# Mutating a helical minibinder against a DUF2487 family protein

Target, a DUF2487 family protein: MKWTKQDLQQYVQAKEYIDTIILPLIPFHFLTDSSLEKDAFQREVLSVFIRELEKEITGRVMLCPDYNYLKSADKKTEVVRINSWVENIRSQPFDHFFFITADSGWKKFDQAMQGTLIWNPHIVTESMQAREKQSVVHSQVQQVGELIRSYWQDDK

Starting minibinder: MRRRRRLRSRRRRLREYYEAYVFFTYFYLAKQGLISAEEVAEEIKEALPPDEAEFFLKLLARYLNNELTEEELKEQILDFGEVFKEYLKEIEEQ

Co-folded model of the target and the binder:
């Protein structure tokens, strides 16, 4: 499910079945002109990956709107804020929280987050052929999907 | 009864393989000239504590200098956690 009017009408009737949050962690910046185009491309690739992942593991997942932050932000402060969001969202019966990011700076904070960080860095480049890009994204979707399913096997 | 220990071991192995896949792919792309070695080095420094980052930076330099085969590189990345823990234990005991 996605955070949309149509899906949320169904969510209200099926809360006990939707127990997994995906929260994309999405940076932006105006720091370095030469990296703007590349970093925007990387954001687009991550968006495609998350869309395909939600399709692969549909049925138990709520895909939240993006958590947008400045690339220069202090990640210690962002962790505190994200954990407070998790605490609020846990007022509903969500058992699993996954934070999906291409920003390698989060890897050092994975133990401090109240959920599971999935580090999905940009290994798709603009110079790759379209077939190669699709193959890499598909492989990542399959591997991350299997990892998420392994957390569901622990529930029962 | 459920076998929770086997499920947690499988989950840990899946995560380890995925992260090894990521590091290996970065190194491979750098060797192919599709991403700069400097960019890979910065990603390593952002992702890992300084002592672990130093290990991976030395491994990257060896791979780029043809001092490692792809198979040897995969083994070093997959074994990193255990090899590095044993090294730290030895330093503490001395």
């Amino acid at each position: 499910m996605k955070w949309t009017k149509q899906d949320l009408q169904q969510y209200v009737q099926a809360k006990e079945y939707i127990d997994t949050i995906i929260l994309p962690l999405i940076p932006f910046h105006f720091l370095t002109d030469s990296s703007l185009e590349k970093d925007a491309f990387q954001r687009e690739v991550l968006s495609v990956f998350i869309r395909e992942l939600e399709k692969e593991i549909t049925g138990r997942v709520m895909l939240c709107p993006d958590y947008n932050y400045l690339k220069s932000a202090d990640k210690k402060t962002e962790v505190v804020r994200i954990n407070s969001w998790v605490e609020n969202i846990r007022s509903q019966p969500f058992d699993h929280f996954f934070f999906i990011t291409a920003d390698s700076g989060w890897k050092k904070f994975d133990q401090a987050m109240q959920g599971t960080l999935i580090w999905n860095p940009h290994i798709v480049t603009e110079s790759m052929q379209a077939r190669e890009k699709q193959s890499v994204v598909h492989s990542q979707v399959q591997q991350v999907g299997e990892l998420i399913r392994s957390y569901w096997q622990d529930d029962k | 009864m459920r076998r929770r220990r086997r499920l947690r071991s499988r989950r840990r192995r899946l995560r380890e393989y995925y992260e090894a896949y990521v590091f290996f792919t970065y190194f491979y792309l750098a060797k192919q000239g599709l991403i700069s070695a400097e960019e890979v080095a910065e990603e390593i420094k952002e992702a890992l504590p300084p002592d672990e980052a130093e290990f991976f930076l030395k491994l990257l330099a060896r791979y780029l200098n043809n001092e490692l085969t792809e198979e040897e590189l995969k083994e070093q990345i997959l074994d990193f956690g255990e090899v590095f823990k044993e090294y730290l234990k030895e330093i503490e005991e001395q």

The binder's first helix supplied most of the starting interface. Its V22, F23, T25, Y26 and L29 covered a nonpolar patch formed by target W119, P121, I123 and M128, while binder Y18 lay against target Q143 and V144. Binder R11, R15 and E19 formed salt bridges with target D154, D110 and K107, respectively, and the second helix reached target K38, S104, K107 and W119.

All mutations are in the binder, which has 94 residues, so any higher residue number belongs to the target. The structures and binding effects here are computed predictions, not experimental measurements. Each mutant was made from, and compared with, the best design up to that point, called the reference.

## 1. Y21K

Y21K yielded a binder predicted to grip the target more firmly than the starting design. On helix 1, the tyrosine had only grazed target I123, V136, S139, Q140 and Q143. The lysine lay against Q143 and hydrogen-bonded to it, which suggests that a flexible donor suited this polar edge better than a loosely placed ring. Y21K was carried forward.

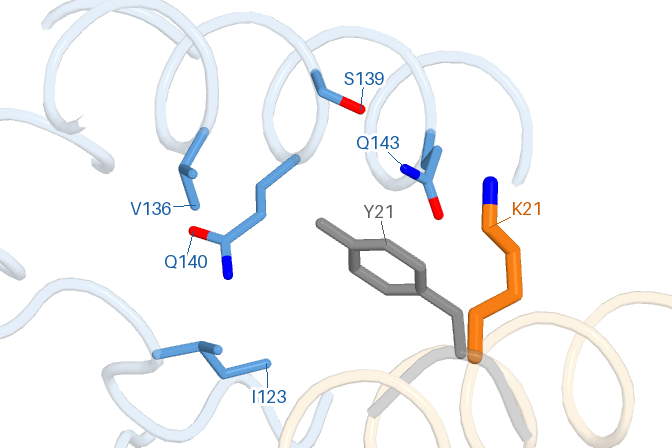
Y21K, with the old side chain in gray, the new one in orange, and target I123, V136, S139, Q140 and Q143 in blue. Throughout, dashed lines are the polar contacts of just the one model drawn; a bond that most other predictions lack is treated as absent in the text.

## 2. E43Y

With E43Y, predicted binding was far poorer. The glutamate on helix 2 had hydrogen-bonded to target S104, and the mutant could not be placed reliably on the target. Losing that bond or fitting in a bulky ring may have been responsible, but there were no dependable new contacts to check. E43 stayed.

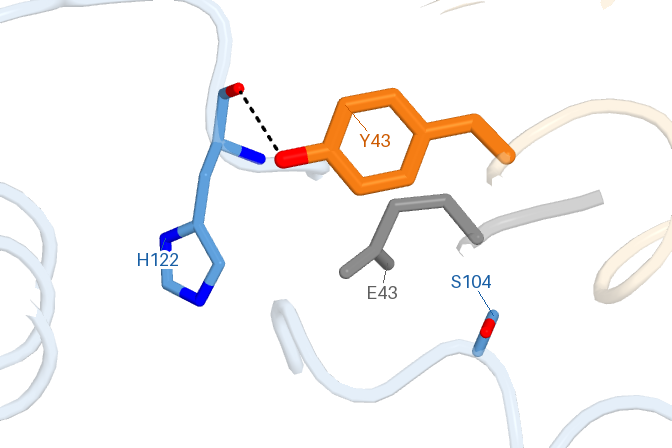
E43Y beside target S104 and H122.

## 3. V22W and P49Q

Together, V22W and P49Q appeared highly detrimental to modelled binding. On helix 1, the tryptophan kept the valine's contacts with target W119, P121 and I123 and added Q140. In a binder loop, Q49 hydrogen-bonded to the backbone of K108, which the proline had hardly reached.

Although binder Y26 gained contact with W119, T25 and L29 both lost I123, and L29 also lost M128. The large ring may have propped the helix away from the patch, but its effect cannot be separated from that of P49Q. Neither was kept.

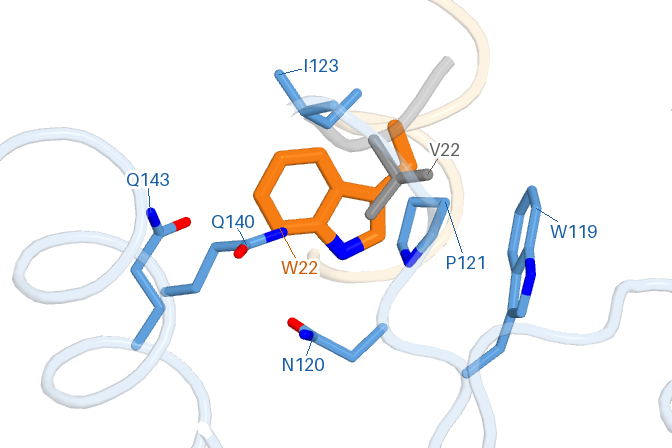
V22W among target W119, P121, I123 and Q140.

## 4. E19M

The prediction for E19M was a large loss of affinity. The helix 1 glutamate had formed a salt bridge with target K107, despite lying near the acidic D110. Methionine cannot pair with a charge, which may explain the result, though the mutant had no trustworthy binding geometry to inspect. The reference was unchanged.

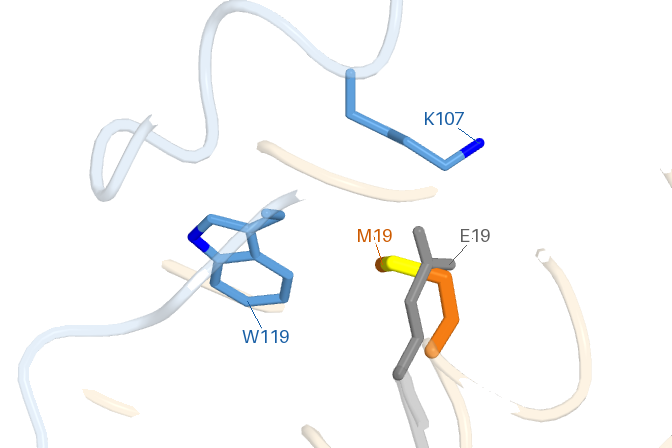
E19M next to target K107 and W119.

## 5. L14V

L14V gave a binder expected to hold the target about as firmly as the reference. The leucine on helix 1 had rested on target L147, whereas the shorter valine only skimmed L147 and S150. Meanwhile, binder R10 gained a salt bridge with D154 and a hydrogen bond to the S150 backbone, and R15 met T116. Either these gains compensated or the leucine had contributed little. L14V was not adopted.

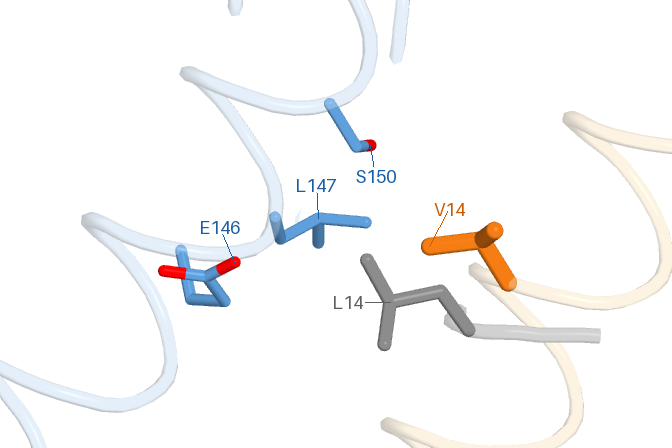
L14V facing target E146, L147 and S150.

## 6. V22E

When V22E was made, computed binding was much poorer. The valine had nestled against target W119, P121 and I123, and no convincing arrangement emerged for the mutant. A likely reason is the cost of stripping water from a carboxylate on a nonpolar surface that offers it no partner. V22 stayed.

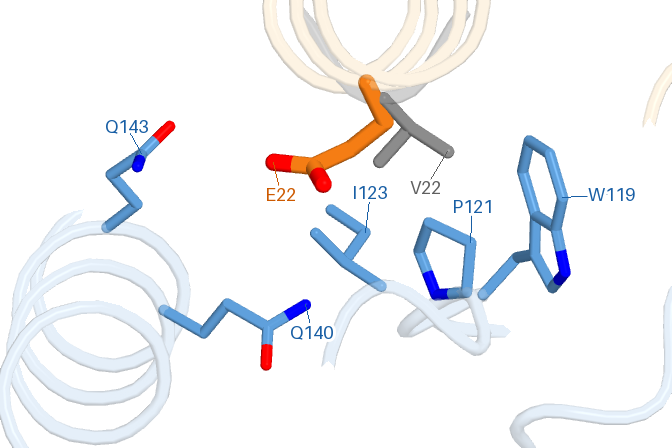
V22E with target W119, P121, I123, Q140 and Q143.

## 7. R15K

R15K appeared beneficial to predicted binding. The lysine preserved both interactions of this helix 1 arginine, the salt bridge with target D110 and the hydrogen bond to the L117 backbone. It also made contact with T116 and L147, so the slimmer side chain probably fitted better while delivering the same charge. R15K joined Y21K in the reference.

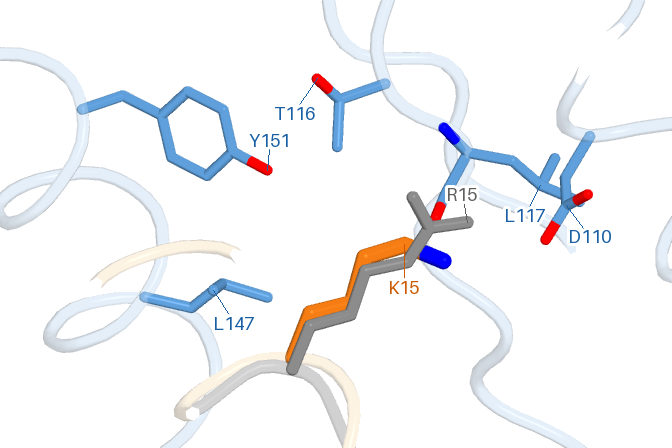
R15K amid target D110, T116, L117 and L147.

## 8. A47V

A47V was predicted to be affinity-reducing. On helix 2, alanine and valine both sat against target K107 and W119. Elsewhere, binder R11 and Y18 gained hydrogen bonds to the target backbone, but E19 no longer packed against K107 and L14 lost L147. The branched side chain may have crowded a snug spot and shifted helix 1. The alanine was retained.

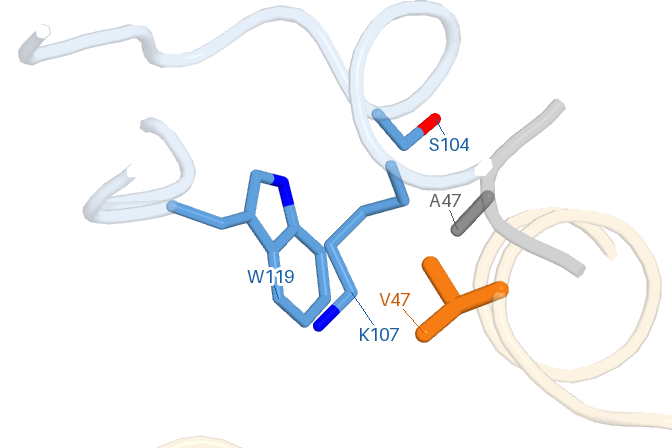
A47V near target S104, K107 and W119.

## 9. K15E

K15E produced a binder predicted to grip less firmly than the reference. The glutamate still touched target L147 and found a hydrogen bond to Y151, but gave up the D110 salt bridge, the L117 backbone bond and the T116 contact. Binder L14 also lost L147, and Y26 lost I123. A negative charge was plausibly unwelcome near D110. The mutation was dropped.

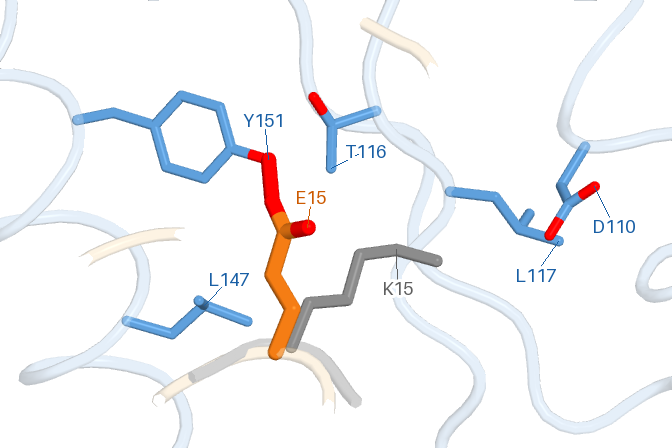
K15E with target D110, T116, L117, L147 and Y151.

## 10. L14M and E46D

With L14M and E46D, binding was expected to be comparable. The methionine only brushed target L147 and S150, where the leucine had packed against E146 and L147. On helix 2, the shorter aspartate kept contact with S104 without the glutamate's close approach to the acidic D103. Binder Y18 gained contacts while K15 lost L147, so small effects may have cancelled. Neither mutation was kept.

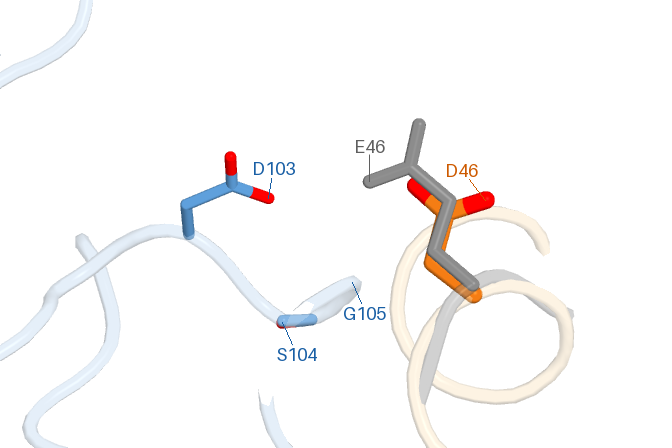
E46D alongside target D103, S104 and G105.

## 11. K15W

K15W appeared inconsequential for modelled binding. The lysine's bonds to target D110 and L117 disappeared, but the tryptophan spread across T116, I118 and L147 and hydrogen-bonded to Y151. The salt bridge therefore seemed replaceable by broad, uncharged packing, which the glutamate in mutant 9 could not offer. The reference kept K15.

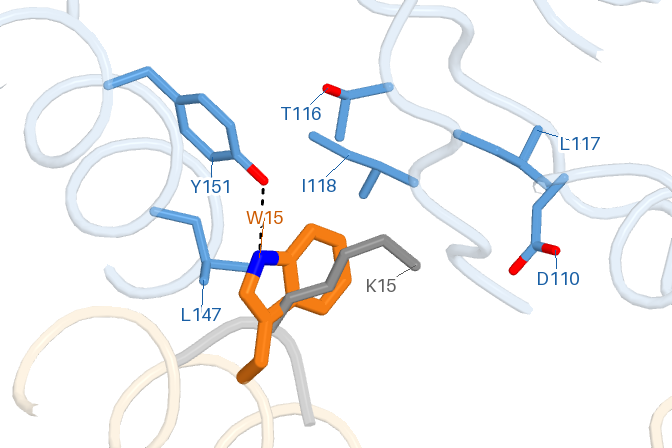
K15W among target D110, T116, I118, L147 and Y151.

## 12. L14A and Y26M

The combination of L14A and Y26M was computed to be affinity-enhancing. The alanine surrendered the leucine's packing against target E146 and L147. Farther along helix 1, the methionine lay on W119 and P121, where the tyrosine had lain on P121 and I123.

Binder R10 gained a salt bridge with D154, R11 a bond to the Y151 backbone, and Y18 contact with I118. In exchange, R10 lost its bond to Q153, Y18 its bond to N120, and K15 its contact with L147. Less bulk may have let the helix settle better, though neither mutation can be credited alone. Both were carried forward.

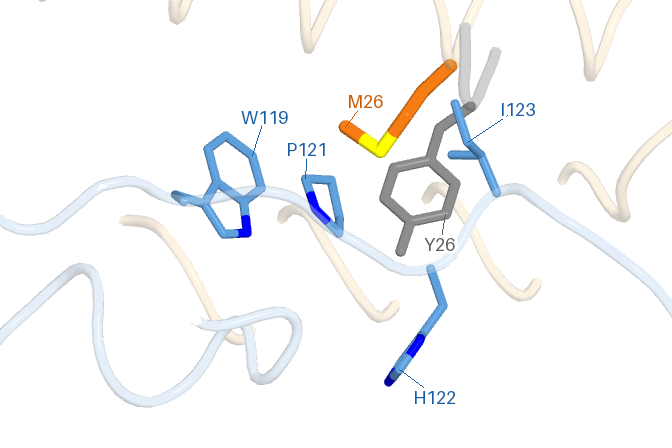
Y26M beside target W119, P121, H122 and I123.

## 13. L29Y and L59A

L29Y with L59A yielded a binder predicted to hold on about as firmly as the reference. On helix 1, the tyrosine kept the leucine's contact with target I123 and extended to V136. Position 59, on helix 3, had no persistent contact with the target before or after. The extra reach brought no evident net benefit in this pairing, and both mutations were set aside.

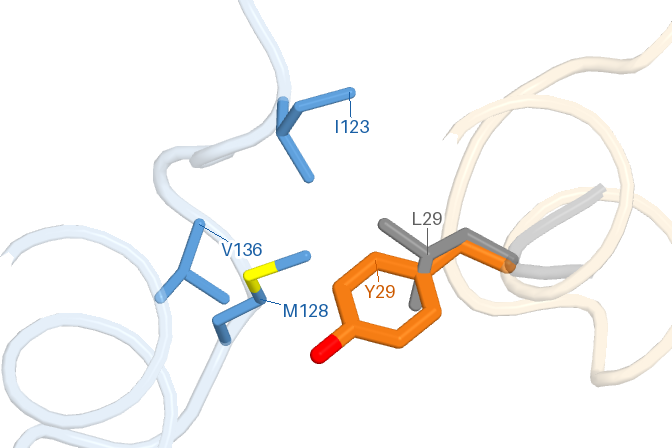
L29Y near target I123, M128 and V136.

## 14. E46N

After E46N, predicted binding was comparable. The asparagine lay against target S104, as the glutamate had, while removing a negative charge near D103. Along with mutant 10, this suggested that the apparent repulsion cost little. E46 stayed.

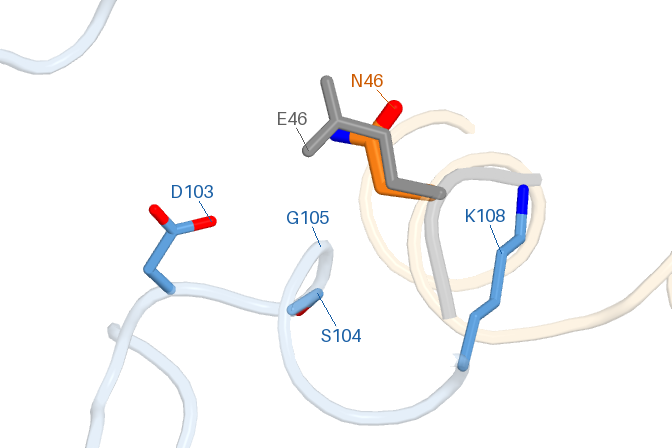
E46N with target D103, S104, G105 and K108.

## 15. E19P

E19P appeared severely detrimental to predicted binding. The proline made no lasting target contact, so the K107 salt bridge was gone. Earlier in the helix, binder L7 and R10 lost interactions with D154, and R11 lost its bond to the Y151 backbone. Proline may have distorted the helix, but since helix-friendly methionine also fared badly, the missing charge is the simpler shared explanation. E19 was retained.

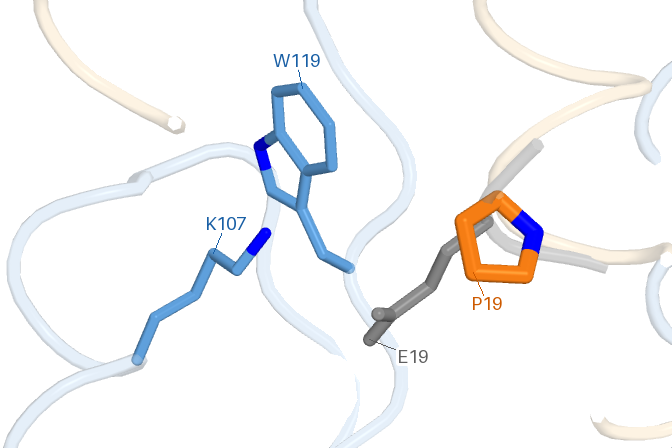
E19P facing target K107 and W119.

## 16. R11Q

R11Q came out as roughly affinity-neutral in the prediction. The glutamine on helix 1 still leaned on target Y151, but lacked the arginine's bond to that residue's backbone and its salt bridge with D155. Those interactions near the target's chain end probably added little, as is common where water competes. The reference was unchanged.

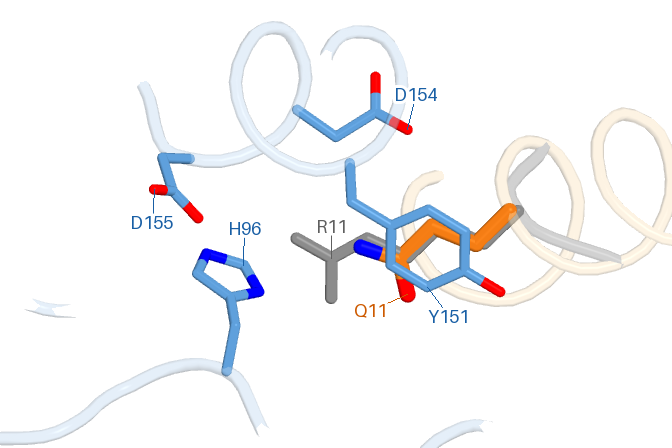
R11Q amid target H96, Y151, D154 and D155.

## 17. Y18R and L29W

Y18R with L29W gave a binder expected to grip less firmly. Y18, on helix 1, had packed against target I118, W119, Q143, V144 and L147. The arginine kept its hydrogen bond to the W119 backbone and added one to N120, but lost that packing. W29 retained I123 and added V136, as the tyrosine had in mutant 13. This makes Y18R the likelier cause, although it was not tested alone. Neither was kept.

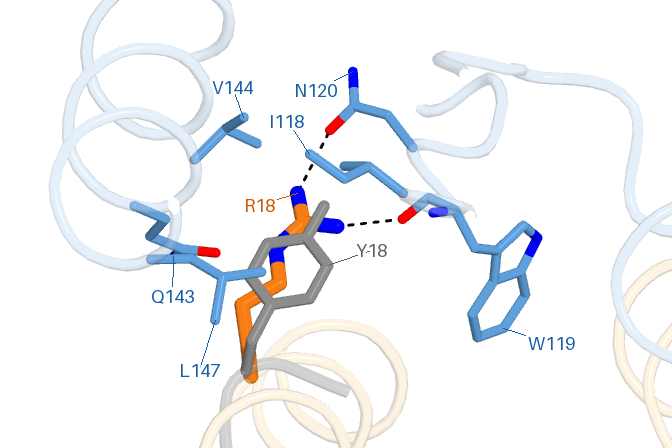
Y18R among target I118, W119, N120, Q143, V144 and L147.

## 18. R10N and K85A

With R10N and K85A, computed binding was about the same. On helix 1, the asparagine replaced the arginine's salt bridge to target D154 with a hydrogen bond, and binder L7 lost contact with D154. Position 85, on helix 4, made no consistent target contact in either form. This end of the interface again seemed tolerant, and the pair was not adopted.

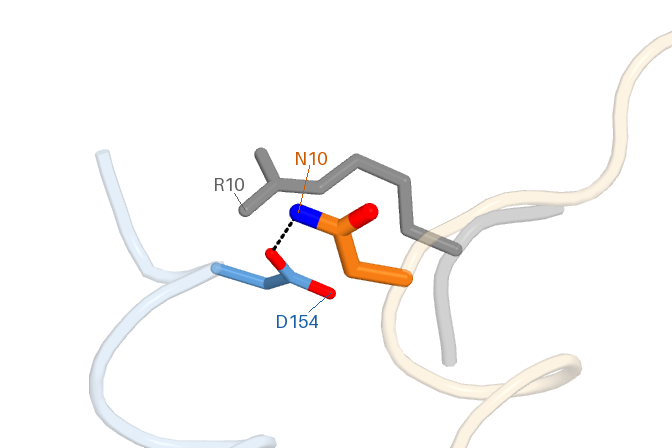
R10N next to target D154.

## The best design and what the target wants

Best design overall: MRRRRRLRSRRRRAKEYYEAKVFFTMFYLAKQGLISAEEVAEEIKEALPPDEAEFFLKLLARYLNNELTEEELKEQILDFGEVFKEYLKEIEEQ

This was mutant 12, carrying L14A, R15K, Y21K and Y26M. It was predicted to bind far better than the starting design, with a confidently modelled interface in which binder K21 now formed a salt bridge with target E146.

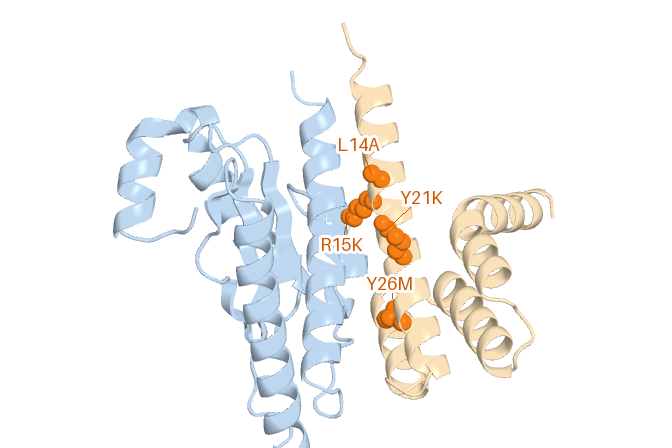
The final complex, with the target in pale blue, the binder in pale orange, and the side chains changed by L14A, R15K, Y21K and Y26M as orange spheres.

The predictions favor a helix that lays nonpolar side chains over target W119, P121 and I123, here binder V22, F23, M26 and L29, with an aromatic Y18 reaching I118, V144 and L147. Compact residues seem best at 22 and 47, and A14 was favored in combination with M26. Around that core, the predictions favor glutamate at 19 for target K107, glutamate at 43 for S104, and lysine at 21 near Q143 and E146. Position 15 is suited by lysine facing D110, or about equally by tryptophan packing nearby.

They argue against an acid at binder 15 or 22, methionine or proline at 19, tyrosine at 43 and valine at 47. Tryptophan at 22 and arginine at 18 are also suspect, though each was seen only in a double mutant. Positions 10, 11, 14 and 46 tolerated the substitutions tried and appear to offer the most freedom at the interface.